Biochemist: The target is thiosulfate sulfurtransferase from Magnetococcales: MLPASPHSPSNPDLHHLTAVEAYAVVQDEQVMFIDIRTEMEHYYVGHPIGVYNVPWQDYPDFAINPDFLSEVEELAQRNQHIVLICRSGHRSIDAGNFLIQHGFQRVSHVTEGFEGDKNEKHQRGLINGWRQRGLPWMQC

The starting antibody Fv, numbered sequentially along each chain, is: VH: EVQLVQSGAEVKKPGASVKVSCKASGYTFTDVIQHWVRQAPGQGLEWIGGIVPRVGHAIYRRKFQGRVTMTADTSTSTVYMELSSLRSEDTAVYYCARSILFNLAYWGQGTLVTVSS VL: DVQVTQSPSSLSASVGDRVTITCRSSQSPYFGFNPNRISWYLHKPGKAPQLLIYEATKRESGVPDRFSGSGSGTDFTLTISSLQPEDFATYYCMQNGIIPSTFGQGTKVEIK

In silico complex, binder last:
Amino acid sequence: MLPASPHSPSNPDLHHLTAVEAYAVVQDEQVMFIDIRTEMEHYYVGHPIGVYNVPWQDYPDFAINPDFLSEVEELAQRNQHIVLICRSGHRSIDAGNFLIQHGFQRVSHVTEGFEGDKNEKHQRGLINGWRQRGLPWMQC
Amino acid sequence: EVQLVQSGAEVKKPGASVKVSCKASGYTFTDVIQHWVRQAPGQGLEWIGGIVPRVGHAIYRRKFQGRVTMTADTSTSTVYMELSSLRSEDTAVYYCARSILFNLAYWGQGTLVTVSS
Amino acid sequence: DVQVTQSPSSLSASVGDRVTITCRSSQSPYFGFNPNRISWYLHKPGKAPQLLIYEATKRESGVPDRFSGSGSGTDFTLTISSLQPEDFATYYCMQNGIIPSTFGQGTKVEIK
């Protein structure tokens, strides 16, 4: 029989932020802002200004980064508020819950991601997302 | 219809604290930050800070850091600004405002706070 | 912090005049594909400020078409093409693309 809840009952819940809310939160210099997309997405698609890149998954097999936890530990303490961003808010749920399970006490993620959701024509950037909202960003 | 209704005018002595409330009604929007702006007599508009009510996170202008606290009660759709160690130059009309995509489109009616001995 | 400076601090004008107010930001409140994050407000004593222009050039709903905004980068302008009696007020620009948001010092438009 599988346990009803595999994580500790004392673990905090992952916070869900809109892009505008996340932008306000990350202006606090005590908050750690992490882009968990691949290095290629970070550089070629673009990224928020002030973000550190620690990929959750990467090519060629899109496997979970075995160094993800140690790389985040180099950037942030367990009691520090971490805000995660990915493409459209899906990878950041998995990565955020992973960090919570490993003792990080304050983890939020950007529900709409950097590029946002696809419209009916499979185009991103027309509905939502950090970039669509006009928040500060750059690319290589 | 979005409305922001603020608490009434206050008269305070130097060194006291004041807590101004701002109750929102009529609409809840994503992309919302609740702001506080003041205007002292003969002065321009001055941004004090803002709060993200979903997580209770506030950002203050450095000038006010240490004297201002912003809080939110999501169950009553009310935000609060408390300013401590009041001085005569804190006499102002205090406005709450709600941004939609960075624009302060909705404003409260203002609360006059007078600091006098 | 981003400084926002308005010019002039005050001006006198008659009904029907064309009025131009400028706003300079110490750094661009914009990066990427989206419009500049400059907004303009009208403020009369005893009233809450009223949003006129957002994203540098877009009029808020209900704002008369005599109000227009222009500019990009660090230099922005509010123009009132033909001043009306209800337009005598203090005008503020605000950048809200970079927190902390900052207002210009205001421009008082008075009857000549």

Structural biologist: All the structures and binding effects we discuss are predictions, not experimental findings.

Biochemist: What does light-chain F31L do?

Structural biologist: It ranks far lower than the starting design. The phenylalanine rests against target I49 and P136, whereas leucine yields no reliable model of the complex. That nonpolar patch probably needs the broad face of a ring.

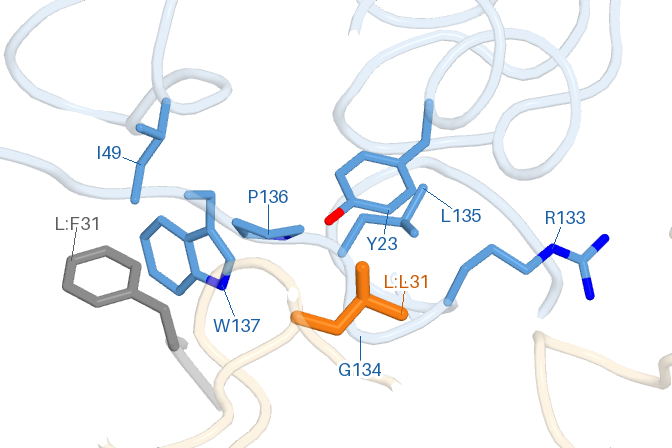
Light-chain F31L is overlaid on the starting pose, with the old side chain gray, the new one orange and target residues, including I49 and P136, blue. Dashes in these pictures mark polar contacts in a single prediction; the text goes by what most predictions agree on, which may be fewer bonds.

Biochemist: And heavy-chain V55I + light-chain I99F?

Structural biologist: Predicted binding is greatly improved, making this the current lead. Heavy-chain I55 keeps valine's contacts with target H15 and L17 and adds a backbone hydrogen bond to target R106. Light-chain F99 still meets target Y23 and Q27, leaves A24, and takes over a backbone bond to Y23 from light-chain G97. Hydrogen bonds also appear from heavy-chain H57 to target H81 and from the light-chain F31 backbone to target W137. Larger nonpolar side chains may fill the site better, but neither mutation can be credited alone.

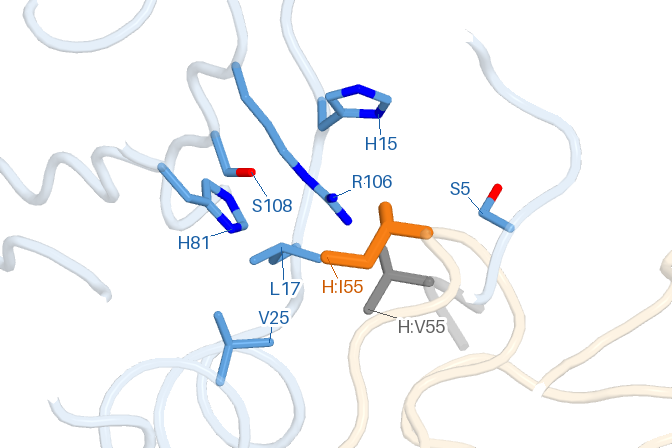
Heavy-chain V55I is shown with target H15, L17 and R106.

Biochemist: How does heavy-chain F102H fare?

Structural biologist: It comes out far behind the current lead in the prediction. Phenylalanine nestles among target V20, Y23 and L135, and the mutant cannot be placed with confidence. With the surrounding residues as they are, a more polar ring seems a poor match for this hydrophobic patch.

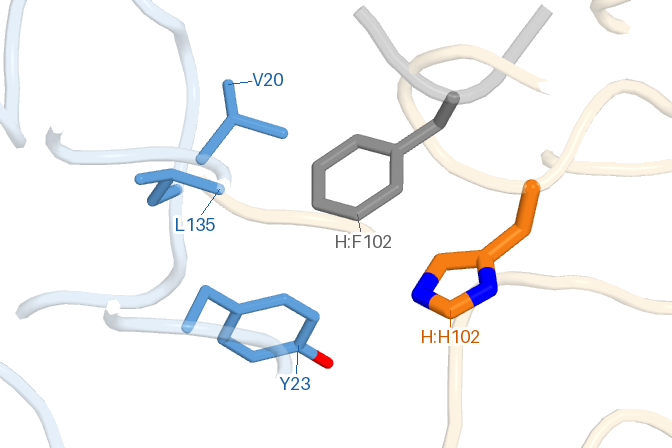
Heavy-chain F102H appears beside target V20, Y23 and L135.

Biochemist: What about heavy-chain D31L?

Structural biologist: Predicted binding is sharply reduced. Aspartate touches target T18 and V20 and hydrogen-bonds to T18, though it lies near the like-charged target E112. Leucine removes that charge yet gives no dependable pose, suggesting that a short polar side chain fits better.

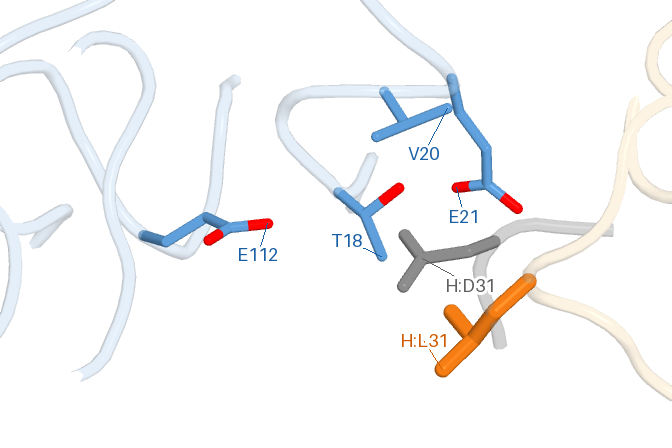
Heavy-chain D31L is drawn with target T18, V20 and E112.

Biochemist: And heavy-chain R54K + light-chain F99L?

Structural biologist: Predicted binding is essentially unchanged, so the current lead stays. Like arginine, lysine forms a salt bridge with target E21 and a hydrogen bond to the target H16 backbone. Leucine keeps the contacts with target Y23 while trading Q27 for A24. Both replacements seem to preserve the relevant chemistry, although heavy-chain D31 and H57 lose their bonds to target T18 and H81, respectively.

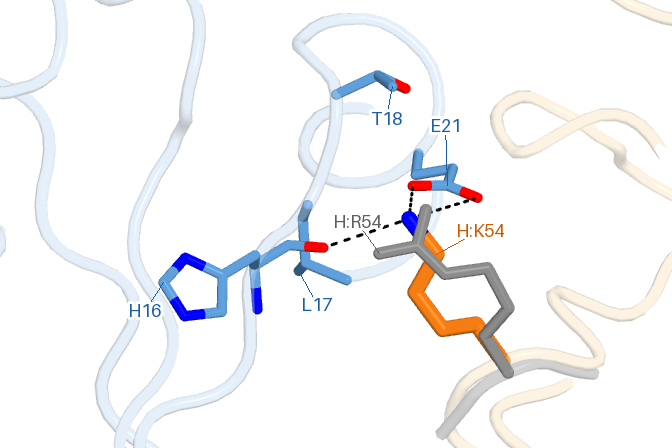
Heavy-chain R54K is shown near target H16 and E21.

Biochemist: Where does heavy-chain D31E + I55V land?

Structural biologist: It ranks lower. The longer glutamate gives up target T18 and V20 and only grazes E21, while valine retains isoleucine's partners. The backbone bonds from light-chain F31 to target W137 and light-chain F99 to target Y23 also disappear. Either mutation could be responsible.

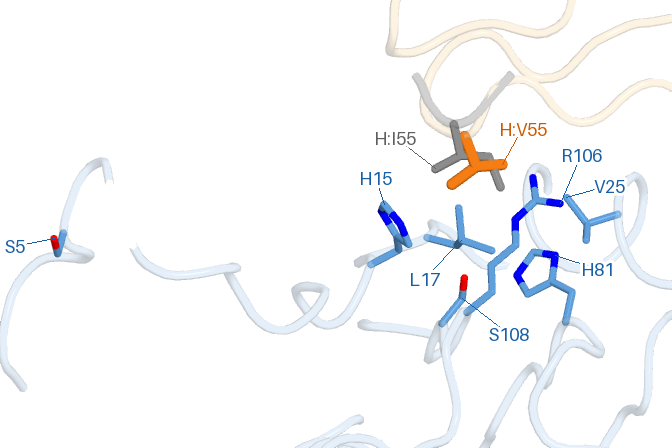
Heavy-chain I55V appears with target H15, L17 and R106.

Biochemist: What happens with heavy-chain H57T?

Structural biologist: The prediction puts it far behind. Histidine lies against target V25 and D28 and hydrogen-bonds to D28 and H81. Threonine gives no trustworthy pose, perhaps because it is too short to span those partners.

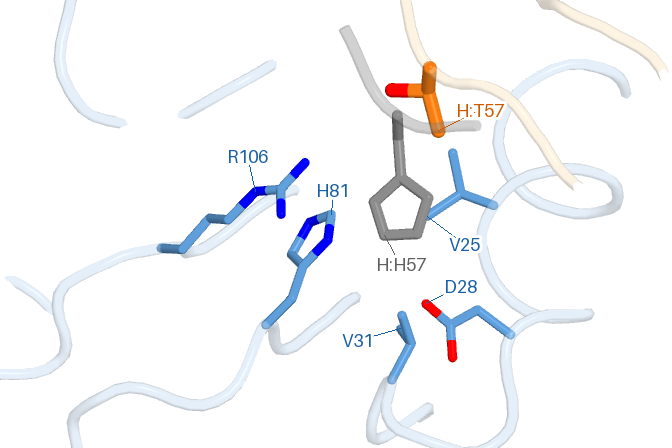
Heavy-chain H57T is drawn beside target V25, D28 and H81.

Biochemist: And heavy-chain I33H?

Structural biologist: That mutant ranks much lower. Isoleucine makes a nonpolar contact with target V20, and with histidine the antibody's placement becomes uncertain. A polar ring is probably hard to accommodate there.

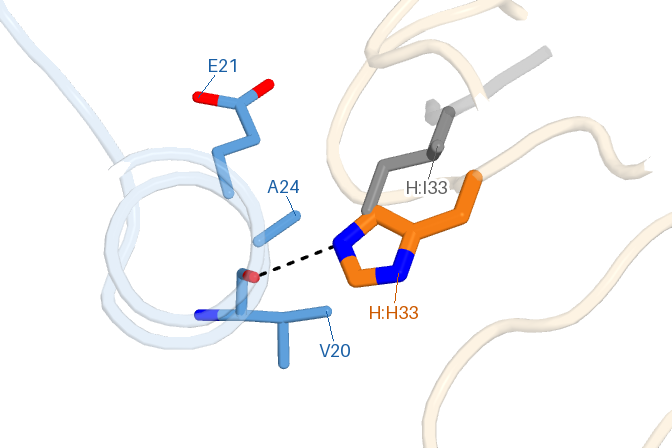
Heavy-chain I33H is shown with target V20, E21 and A24.

Biochemist: What does heavy-chain V32N do?

Structural biologist: It ranks higher and becomes the current lead. Both valine and asparagine merely brush target E21, and heavy-chain F102 loses its contact with target L135. The contacts do not explain the gain.

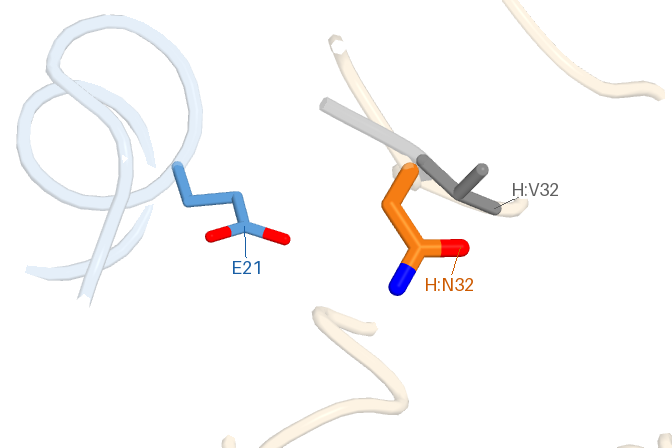
Heavy-chain V32N appears near target E21.

Biochemist: How about heavy-chain I55V + light-chain F99M?

Structural biologist: Predicted binding is reduced. Valine keeps the same partners, and methionine lies against target Q27 as phenylalanine does in the current lead. Elsewhere, heavy-chain H57 loses its bond to target H81, and heavy-chain I59 leaves target A24. The fit may loosen indirectly, but the two mutations' effects cannot be separated.

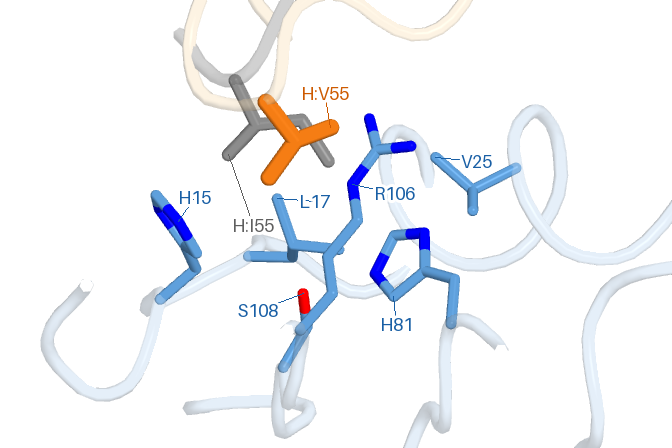
Heavy-chain I55V is drawn with target H15, L17, H81 and R106.

Biochemist: And heavy-chain S99Q + F102H?

Structural biologist: It ranks about level and is not carried forward. Histidine exchanges phenylalanine's packing against target V20, Y23 and A24 for a hydrogen bond to the target R133 backbone. Glutamine skims target V20, where serine has no stable contact. The new bond may offset the lost packing. Since both heavy-chain Q99 and N32 distinguish this from the earlier F102H mutant, either might help accommodate histidine.

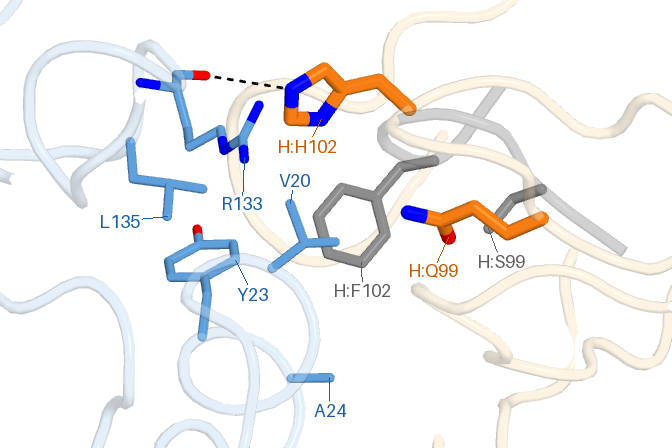
Heavy-chain S99Q + F102H is shown with target V20, Y23, A24 and R133.

Biochemist: What comes of light-chain F33S?

Structural biologist: Predicted binding is roughly unchanged, and the current lead stands. Phenylalanine leans on target W137, while serine hardly reaches G134 or W137. Heavy-chain I33 gains contact with target A24. This light-chain ring appears dispensable.

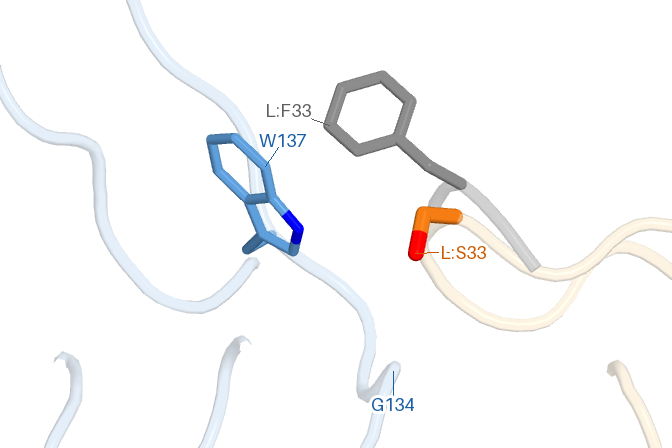
Light-chain F33S appears beside target G134 and W137.

Biochemist: And heavy-chain I59Q?

Structural biologist: It comes out behind in the prediction. Isoleucine sits against target A24; glutamine instead hydrogen-bonds to the backbones of target A24 and D28 and contacts Q27 and D28. Meanwhile, heavy-chain H57 loses its bond to target H81. The new bonds may not repay that loss and the cost of stripping water from an amide.

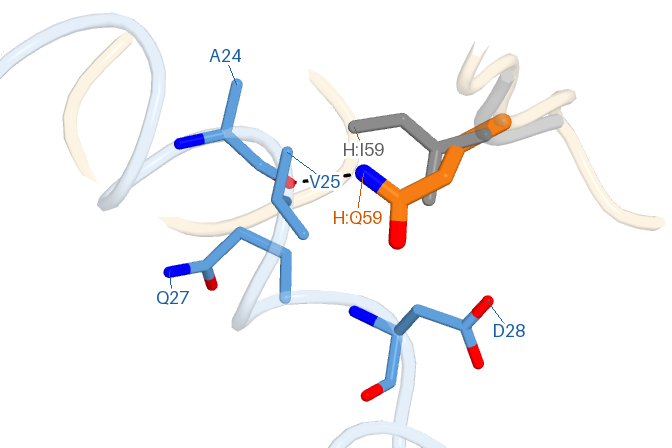
Heavy-chain I59Q is drawn with target A24, Q27 and D28.

Biochemist: How does light-chain F33N + P35V compare?

Structural biologist: It comes out ahead in the prediction and becomes the current lead. Asparagine replaces the ring's contact with target W137 by touching target Q132 and hydrogen-bonding to its backbone. Valine lightly brushes target Q132, R133 and G134, where proline has no persistent contact. The new bond or a loop freed from proline's constraint could help, but neither is isolated.

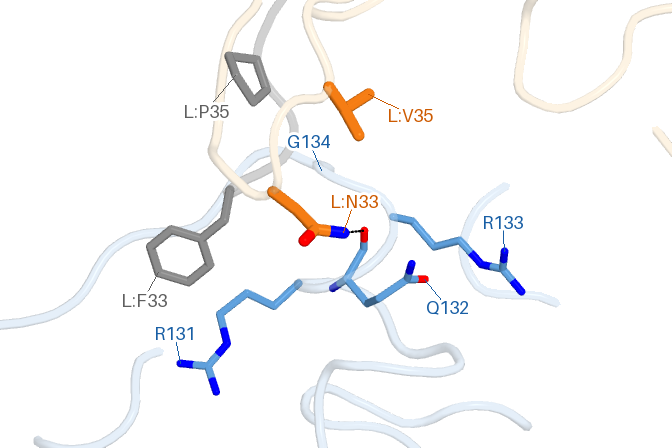
Light-chain F33N + P35V is shown with target Q132, R133 and G134, the old binder overlaid on the new pose.

Biochemist: What about light-chain G32P + R37F?

Structural biologist: This mutant ranks lower. Proline meets target W137, whereas glycine only grazes G134. Phenylalanine contacts target G134 but cannot make arginine's hydrogen bond to the target R133 backbone. Light-chain F31 also loses its bond to target W137, and light-chain N33 shifts from target Q132 to R131. The added packing may not compensate for the disturbed hydrogen bonds.

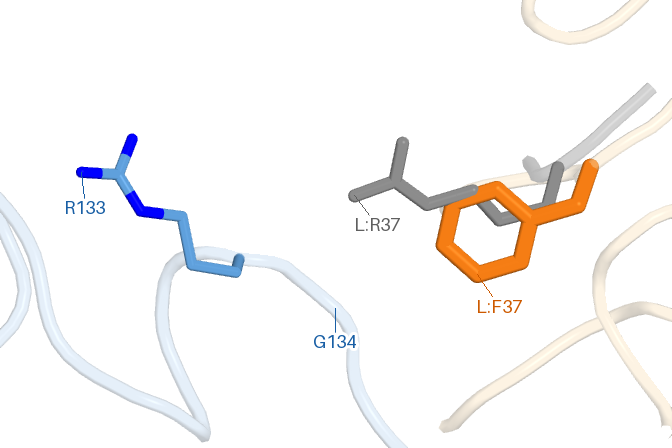
Light-chain R37F appears with target R133 and G134.

Biochemist: And light-chain G32P + G97L?

Structural biologist: Predicted binding is reduced. Proline loses glycine's faint touch on target G134, while leucine keeps the backbone bond to target Y23 and adds packing there. Some heavy-chain contacts are gained, but heavy-chain I33 leaves target V20, heavy-chain H57 loses target H81, and light-chain F31 loses target L135. Both G32P mutants fall behind, so proline may constrain the loop unfavorably, though it never appears alone.

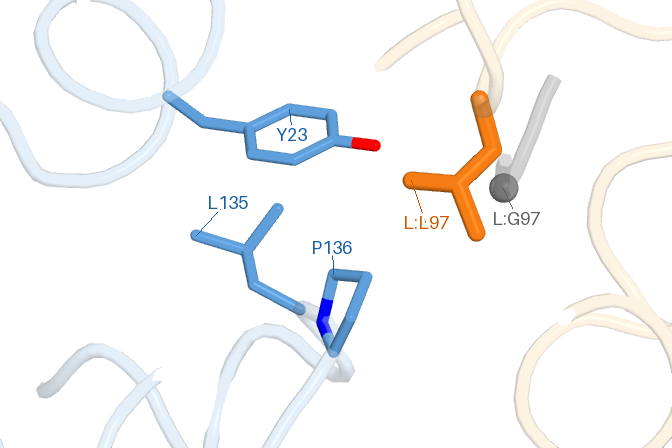
Light-chain G97L is drawn beside target Y23, L135 and P136.

Biochemist: Which design is best overall?

Structural biologist: The one carrying heavy-chain V32N + V55I and light-chain F33N + P35V + I99F. It ranks far higher than the start, and its interface is predicted with confidence. Its sequence is: VH: EVQLVQSGAEVKKPGASVKVSCKASGYTFTDNIQHWVRQAPGQGLEWIGGIVPRIGHAIYRRKFQGRVTMTADTSTSTVYMELSSLRSEDTAVYYCARSILFNLAYWGQGTLVTVSS VL: DVQVTQSPSSLSASVGDRVTITCRSSQSPYFGNNVNRISWYLHKPGKAPQLLIYEATKRESGVPDRFSGSGSGTDFTLTISSLQPEDFATYYCMQNGIFPSTFGQGTKVEIK

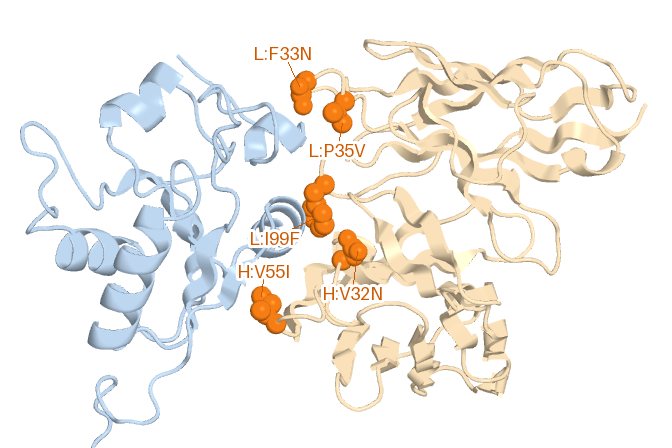
The final complex shows the target in pale blue, the binder in pale orange and the changed side chains as orange spheres.

Biochemist: What does this target want from a binder?

Structural biologist: The predictions favor nonpolar cover for the target helix around V20, Y23 and A24, supplied by heavy-chain I33, V52, I59 and F102 and light-chain F99. To either side, they favor heavy-chain I55 against target H15 and L17, and an aromatic light-chain F31 against target L135 and P136.

The favored polar partners are a positive charge at heavy-chain 54 for target E21, heavy-chain H57 for target D28 and H81, and light-chain N33 and R37 for the backbone of target Q132 and R133. Heavy-chain D31 and N32 are also preferred, although neither is a main contact in the final model.

The predictions argue most strongly against light-chain F31L and heavy-chain D31L, I33H and H57T, and against heavy-chain F102H without accompanying changes. They also disfavor heavy-chain I59Q and, less certainly because they come only in pairs, light-chain G32P and a return to heavy-chain V55. Extra contacts seem to offer little when they displace those already in place.